Designing a nanobody against a NifU C-terminal domain protein

The target is the NIF system FeS cluster assembly NifU C-terminal domain-containing protein from a Deltaproteobacteria bacterium.

Target sequence: MTATADGVVDQVVSQFNEIVKPDGGSVSFVSANDGILRVRYAPGKNEECETCVMTPEALAGMIKDMVMTLDPSITDVEVQS

Starting nanobody, numbered sequentially along the chain like the target: QVQLQESGGGLVQPGGSLRLSCAASGSSPYRISEGWYRQAPGKQREQVATIFFNGYLKYADSVKGRFTISRDNAKNTVYLQMNSLKPEDTAVYYCNAYDFILGGPPLESWGQGTQVTVSS

In silico complex, binder last:
């Protein structure tokens, strides 16, 4: 986690993890190679509000937009579910 | 130091409409999301609608199709248009915002709430 241990990628992943927690989800760092950030997303379940659970595609887009603003060396984000 | 101020609550008949506003002030360089929660007496606070910085929208199942969240970036204000209101929508509605913070956890901000009462 070179970029994530002391850098903005780890902070972005960690803060999105906090944002999905109320829906029962979690996000964790997997790898960052060749400009591609890979994260694992467990969407969780929210039986009170199924549409409150972010799709992997929506999460990837949000993480990508935030992380690229803060670390331009990241050019794409892939989500593993 | 983000302050959120709700307005627009009130008493309305079933089937009526209200528009809530949430004006944000203070410094917030990296907004992640803004949204609305509500809490009825004796119930837990529940998510109603959220708008993310990239335009992604979330709605509670109970309000989908009736409520619309939107944002006016020039005014730093988020709106909740509530149509076809029902007695079960009666609650205090809270505005909420999440901000990305370098060197810390995300900053979660809340307004003080505005009462919406739907009664015949």
């Amino acid at each position: 986690m070179t970029a994530t241990a002391d850098g903005v990628v780890d902070q972005v992943v960690s803060q999105f993890n906090e944002i999905v927690k109320p829906d029962g989800g979690s996000v964790s760092f997997v790898s960052a190679n060749d400009g591609i950030l890979r994260v694992r997303y467990a969407p969780g379940k929210n039986e009170e509000c199924e549409t409150c659970v972010m799709t992997p595609e929506a999460l990837a887009g949000m993480i990508k937009d935030m992380v690229m603003t803060l670390d331009p060396s990241i050019t794409d984000v892939e989500v593993q579910s | 130091q983000v302050q959120l101020q709700e307005s627009g609550g009130g008493l309305v008949q079933p089937g009526g409409s209200l528009r809530l506003s949430c004006a944000a002030s203070g410094s917030s360089p990296y907004r992640i999301s803004e949204g609305w929660y509500r809490q009825a007496p004796g119930k837990q606070r529940e998510q109603v609608a959220t708008i993310f910085f990239n335009g992604y929208l979330k709605y509670a199942d109970s309000v989908k199709g009736r409520f619309t969240i939107s944002r006016d970036n020039a005014k730093n204000t988020v709106y909740l248009q509530m149509n076809s209101l029902k007695p079960e929508d009666t609650a205090v509605y809270y505005c909420n915002a999440y901000d990305f913070i370098l060197g810390g956890p995300p900053l979660e901000s809340w307004g003080q709430g505005t009462q919406v009462t739907v009664s015949s």

All structures and binding effects here are computed predictions rather than measurements.

1. Does changing the binder's Tyr30 to Asn, Lys58 to His and Tyr98 to Arg reduce its hold on the target? Yes, the predicted hold is reduced, and the starting design remains the current lead. Tyr30 in CDR1 rests on target Met66 and Leu70, Tyr98 in CDR3 rests on target Ile19, and Lys58 in CDR2 forms a salt bridge with target Asp23. The mutant has no reliable pose, but polar replacements probably suit those greasy partners poorly, and histidine is shorter than lysine and mostly uncharged.

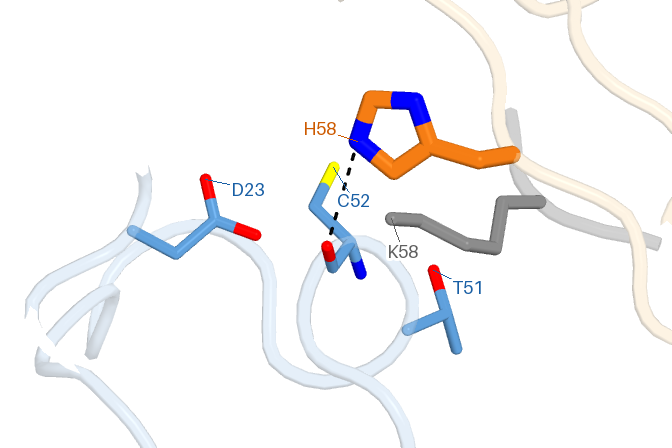
Lys58 to His near target Asp23, Thr51 and Cys52, with the old side chain gray, the new one orange and target residues blue. Only one of the repeated predictions is pictured each time, with dashes for its possible hydrogen bonds; a bond that most other predictions lack is treated as absent in the text.

2. Could changing Asn54 to Met, Tyr59 to Asn and Asp99 to Thr cost the binder some grip? Yes, the modelled grip loosens. In the current lead, Asn54 in CDR2 lies against target Met62, the Tyr59 backbone hydrogen-bonds to target Thr51, and Asp99 in CDR3 only grazes target Gln15. The mutant cannot be placed with confidence, and these modest contacts do not explain why.

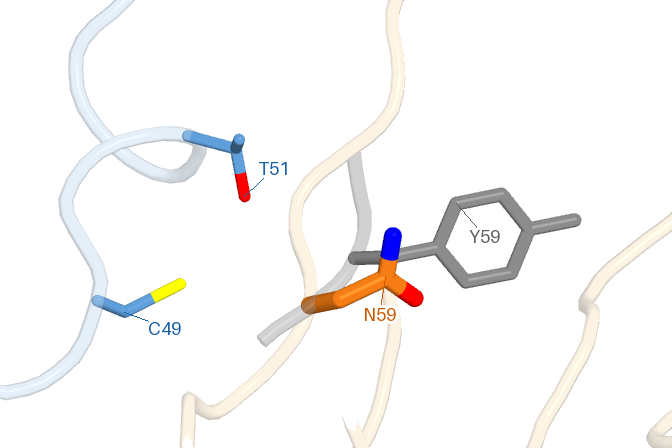
Tyr59 to Asn near target Cys49 and Thr51.

3. Does changing Phe100 to Gly, Ile101 to Leu and Pro105 to Gly, all in CDR3, improve binding? No, predicted binding is worse. Phe100 nestles among target Gln11, Val12, Gln15, Met66 and Leu70, while the Ile101 backbone bonds to target Gln15 and Pro105 brushes it. No dependable pose emerges. Removing the ring and making the loop more flexible could both contribute.

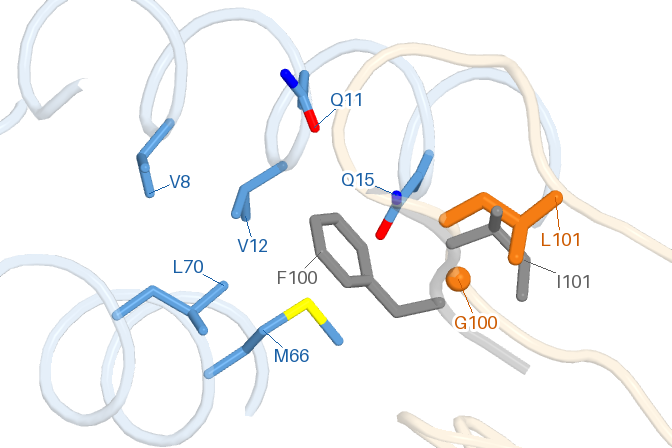
Phe100 to Gly and Ile101 to Leu near target Val8, Gln11, Val12, Gln15, Met66 and Leu70.

4. Does changing Tyr30 to Val, Phe53 to Met and Phe100 to Gln weaken the hold? Yes, the computed hold is far weaker. All three rings meet target Met66, and Phe53 in CDR2 also covers target Met62 and Asp65. The mutant's position is uncertain, but stripping these rings together plausibly leaves the hydrophobic face of that helix poorly covered.

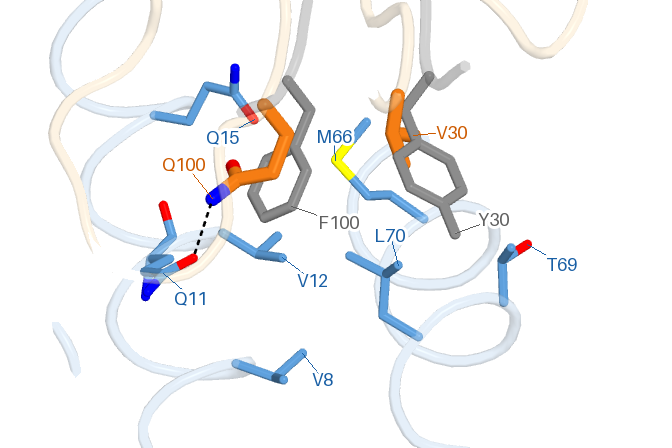
Phe100 to Gln and Tyr30 to Val near target Val12, Gln15, Met66 and Leu70.

5. Could changing Tyr30 to Leu and Tyr56 to Trp loosen the grip? No, the predicted grip tightens, and this mutant becomes the current lead. Leu30 keeps the contacts with target Met66 and Leu70, and Trp56 in CDR2 keeps those with target Met54, Ala58 and Met62. The gain comes despite lost hydrogen bonds from binder Lys58 to the target Cys52 backbone and from binder Asp61 to target Glu50 and Thr51. Better nonpolar packing, perhaps from the broader tryptophan ring, may outweigh them, though neither change is tested alone.

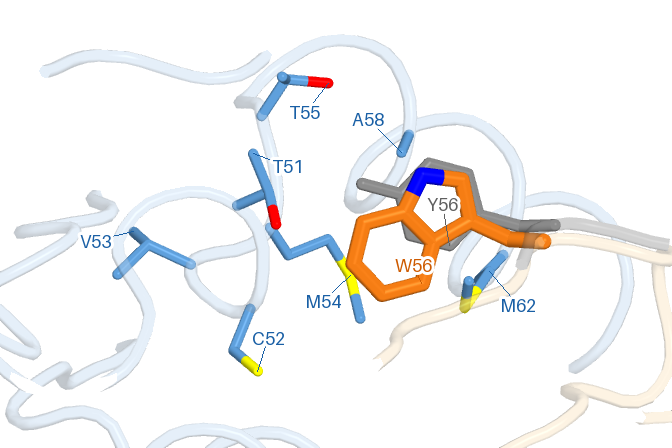
Tyr56 to Trp near target Val53, Met54, Ala58 and Met62.

6. Does changing Leu30 to Gln, Phe100 to Leu and Pro105 to Leu improve binding? No, it is predicted to be far worse. Leu30 and Phe100 share target Met66 and Leu70, while Pro105 hardly reaches target Gln15. With no trustworthy pose, one can only infer that a polar amide and a smaller side chain cover this oily patch less well, or that the loop misses its proline.

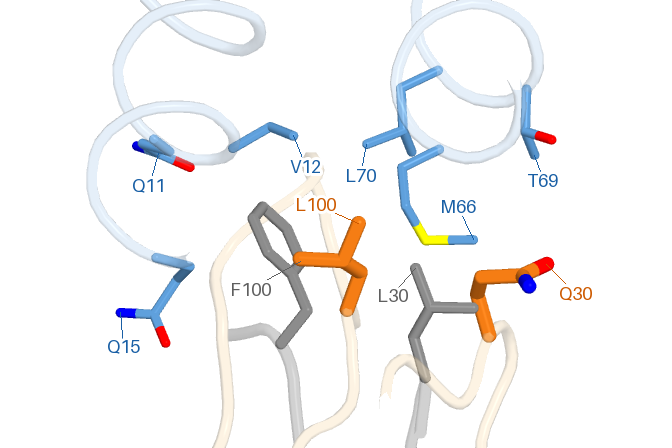
Phe100 to Leu and Leu30 to Gln near target Val12, Gln15, Met66 and Leu70.

7. Does changing Leu30 to Tyr, Tyr98 to Trp and Leu102 to Ala reduce the hold? Yes, the modelled hold falls sharply, and the mutant has no convincing pose. Tyrosine at position 30 already fits target Met66 and Leu70 in the starting design, so suspicion leans toward the CDR3 changes. Tryptophan may crowd the place where Tyr98 meets target Ile19, and alanine gives up Leu102's faint touch on target Val8, Gln11 and Gln15.

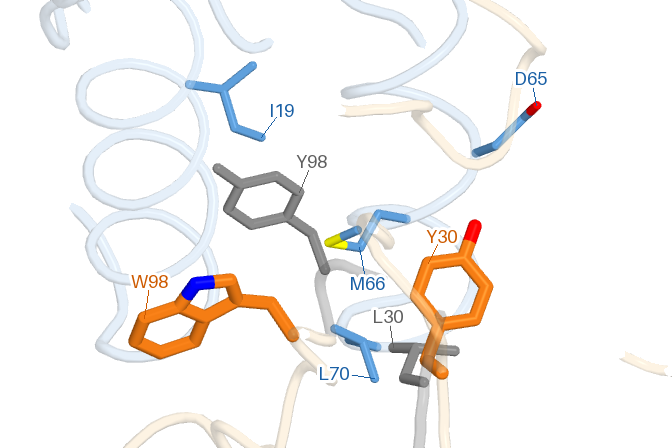
Leu30 to Tyr and Tyr98 to Trp near target Ile19, Asp65, Met66 and Leu70.

8. Could changing Phe52 to Ile in CDR2 cost some grip? Yes, the computed grip loosens. Isoleucine reaches the same target residues, Ile19, Met54 and Met62, but the interface shifts around it. Binder Phe100 loses target Met66, and the backbones of Ile101 and Gly104 lose their bonds to target Gln15. New contacts, including a hydrogen bond from binder Asn54 to target Asp65, do not compensate. The flat ring may help seat the binder so that CDR3 lines up.

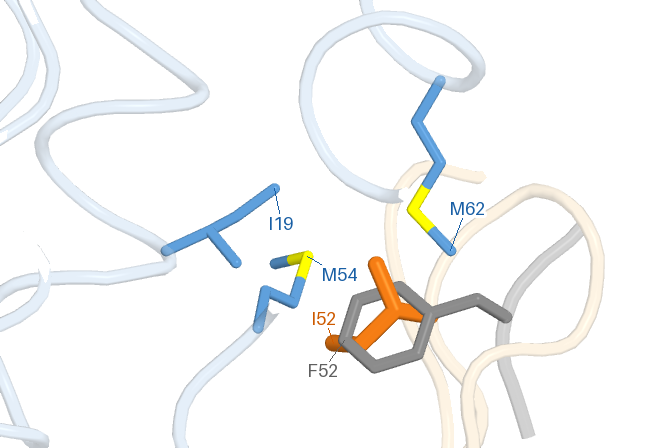
Phe52 to Ile near target Ile19, Met54 and Met62.

9. Does changing Leu30 to Val and Leu102 to Arg improve binding? No, predicted binding is much worse, with no reliable pose. Valine has less reach toward target Met66 and Leu70, and arginine brings a charge to a position that skims target Val8, Gln11 and Gln15. Either could be responsible.

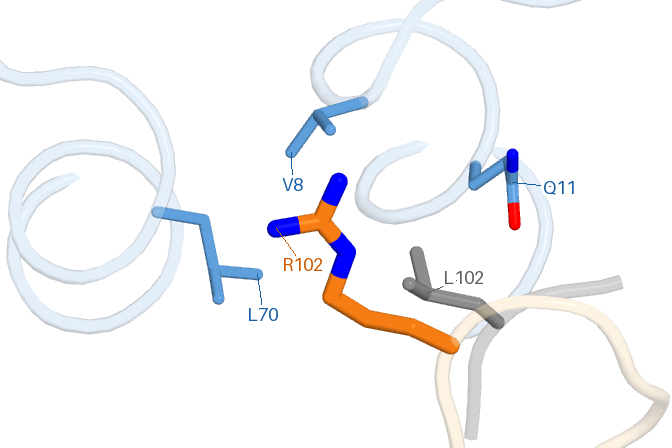
Leu102 to Arg near target Val8, Gln11 and Leu70, with the mutant laid onto the earlier design's pose.

10. Does changing Leu30 to Pro and Ile101 to Phe weaken the hold? Yes, the expected hold is weaker. Pro30 keeps target Met66 but loses Leu70. Phe101 retains the bond to target Gln15, which uses the binder's backbone and needs no particular side chain. Binder Leu102 settles onto target Val8 and Gln11, while Gly103 loses its backbone bond to that glutamine. The lost contacts may matter more than the gained ones.

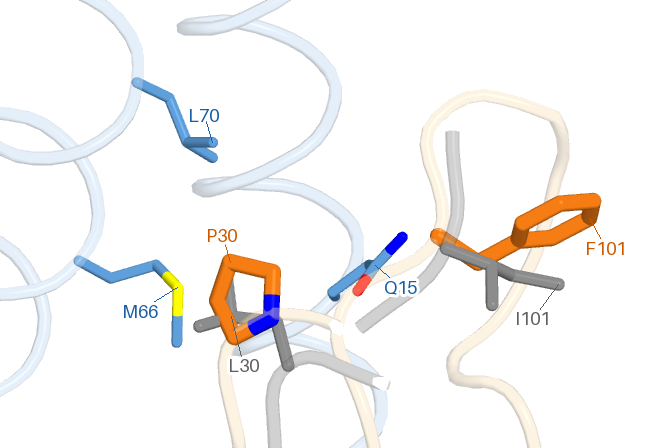
Leu30 to Pro and Ile101 to Phe near target Gln15, Met66 and Leu70.

11. Could changing just Leu30 to Ile loosen the grip? Yes, the predicted grip slackens. Both residues lie against target Met66 and Leu70, so the contacts do not explain the difference. Isoleucine branches closer to the backbone, which may suit this loop less well despite equal size and similar greasiness.

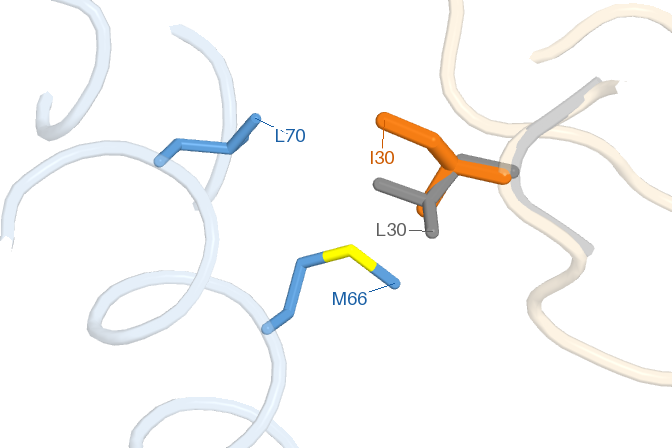
Leu30 to Ile near target Met66 and Leu70.

12. Does changing Pro106 to Leu in CDR3 improve binding? Yes, predicted binding improves, and this mutant is now the current lead. Proline lies on target Gln15 and Glu18, whereas leucine keeps Gln15 and trades the charged glutamate for Ile19. Binder Ile32 also regains contact with target Phe16. The longer side chain probably helps by finding a hydrophobic partner.

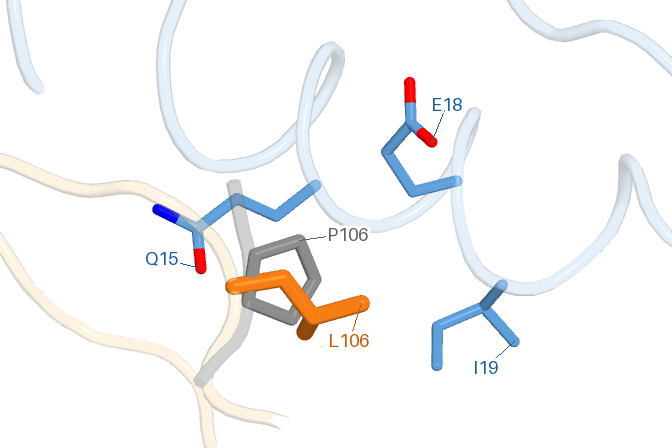
Pro106 to Leu near target Gln15, Glu18 and Ile19.

13. Does changing Ile32 to Lys, Phe100 to Ile and Ile101 to Thr reduce the hold? Yes, the computed hold is greatly reduced, and the pose becomes uncertain. Ile32 in CDR1 sits on target Phe16 and Ile19, where a lysine charge would likely be costly to bury. The mutant also gives up the Phe100 ring beside target Val12 and alters the residue whose backbone bonds to target Gln15, so the blame cannot be divided.

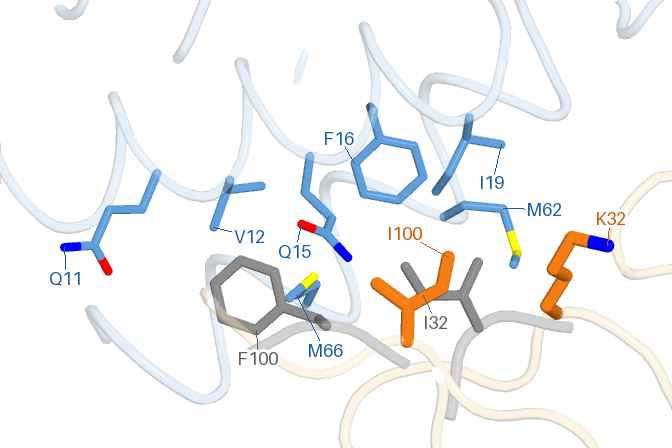
Phe100 to Ile and Ile32 to Lys near target Val12, Gln15, Phe16, Ile19 and Met66.

14. Could changing Phe100 to Ile on its own cost some grip? Yes, the modelled grip is far looser. Isoleucine still touches target Gln15, Met66 and Leu70 but no longer reaches Gln11 or Val12. Binder Ile32 loses target Phe16, Trp56 loses target Val53, and Ile101 loses its bond to target Gln15, while the Gly104 backbone gains one to target Gln11. Being hydrophobic seems insufficient here, and the ring's reach across both target helices probably steadies the wider interface.

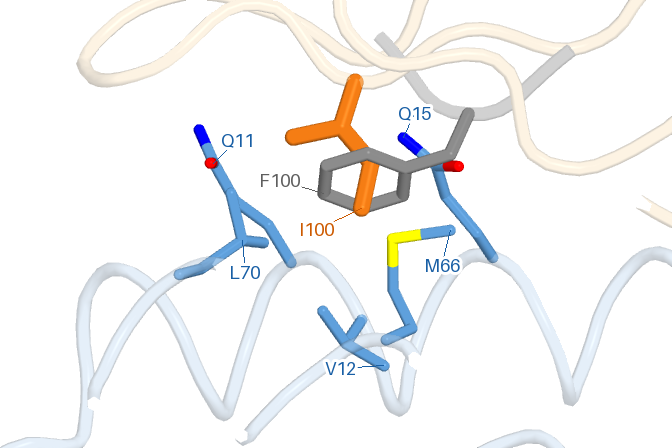
Phe100 to Ile near target Gln11, Val12, Gln15, Met66 and Leu70.

15. Does changing Leu30 to Trp, Trp56 to Leu and Lys58 to Val improve binding? No, predicted binding is far worse. Trp30 keeps target Met66 but swaps Leu70 for Thr69. Leu56 keeps target Ala58 and Met62 but loses Val53 and Met54. Val58 merely brushes target Thr51, giving up the salt bridge to Asp23 and the packing on Cys52. These CDR2 losses are a plausible cause, though none is isolated.

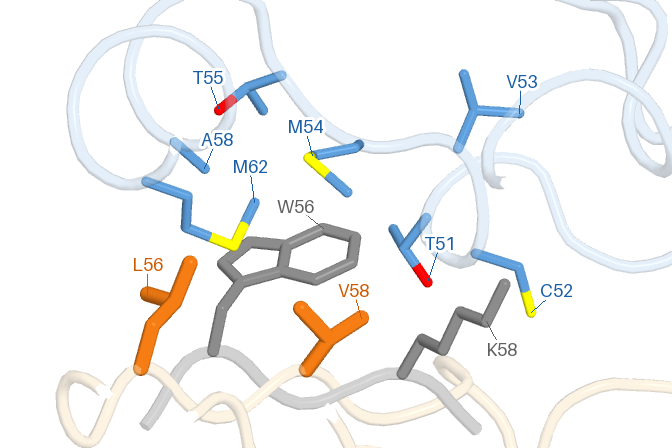
Trp56 to Leu and Lys58 to Val near target Thr51, Cys52, Val53, Met54, Ala58 and Met62.

16. Does changing Leu30 to Phe, Asn54 to Ser and Gly104 to Arg reduce the hold? No, the predicted hold becomes firmer, making this mutant the current lead. Phe30 keeps target Met66 but not Leu70, and Ser54 stays against target Met62. Where Gly104 barely meets target Gln11 and Gln15, Arg104 makes backbone hydrogen bonds to both. The Ile101 backbone bond moves from target Gln15 to Gln11. Binder Leu102 gains target Val8, Ile32 trades target Phe16 for Met66, and Tyr98 leaves target Ile19. Replacing flexible glycine may settle CDR3 against the helix, but the three changes share the credit.

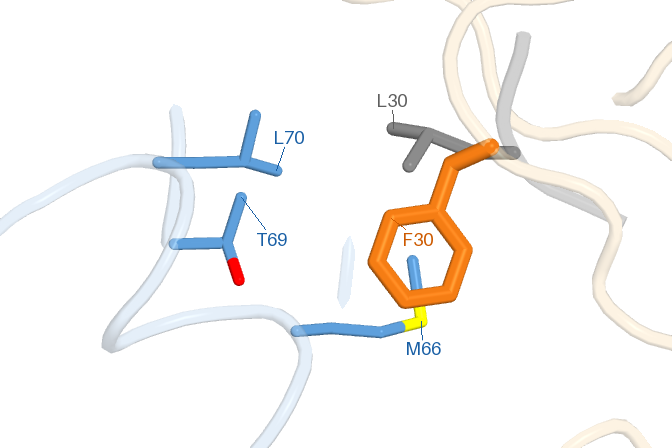
Leu30 to Phe near target Met66, Thr69 and Leu70.

Mutant 16 is the best design overall, with a confidently modelled interface and far better predicted binding than the start. It carries Tyr30 to Phe, Asn54 to Ser, Tyr56 to Trp, Gly104 to Arg and Pro106 to Leu.

Final sequence: QVQLQESGGGLVQPGGSLRLSCAASGSSPFRISEGWYRQAPGKQREQVATIFFSGWLKYADSVKGRFTISRDNAKNTVYLQMNSLKPEDTAVYYCNAYDFILGRPLLESWGQGTQVTVSS

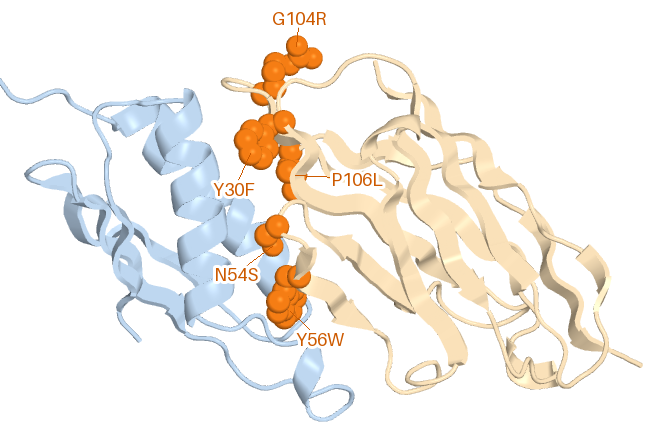
The whole final complex, with the target pale blue, the binder pale orange and side chains that differ from the start as orange spheres.

The predictions favor a binder that covers the target's hydrophobic helix faces with well-fitted rings. The clearest cases are binder Phe100, spanning target Val12, Met66 and Leu70, and binder Phe52, on target Ile19, Met54 and Met62. Isoleucine is a poorer substitute at either. The best design also has Phe53 over target Met62 and Met66, and Trp56 over target Val53, Met54 and Ala58.

Around that core, the models favor Leu106 along the target's Gln15 helix, a nonpolar Ile32 near target Ile19, and leucine or phenylalanine at position 30 against target Met66. The best design's polar anchors include binder Lys58 paired with target Asp23 and the CDR3 backbone bonded to target Gln11 and Gln15. The predictions argue against shrinking the central rings or putting isoleucine at position 30. Less firmly, since these changes only appear in combinations, they discourage removing Lys58 or placing polar or charged side chains against the greasy patches.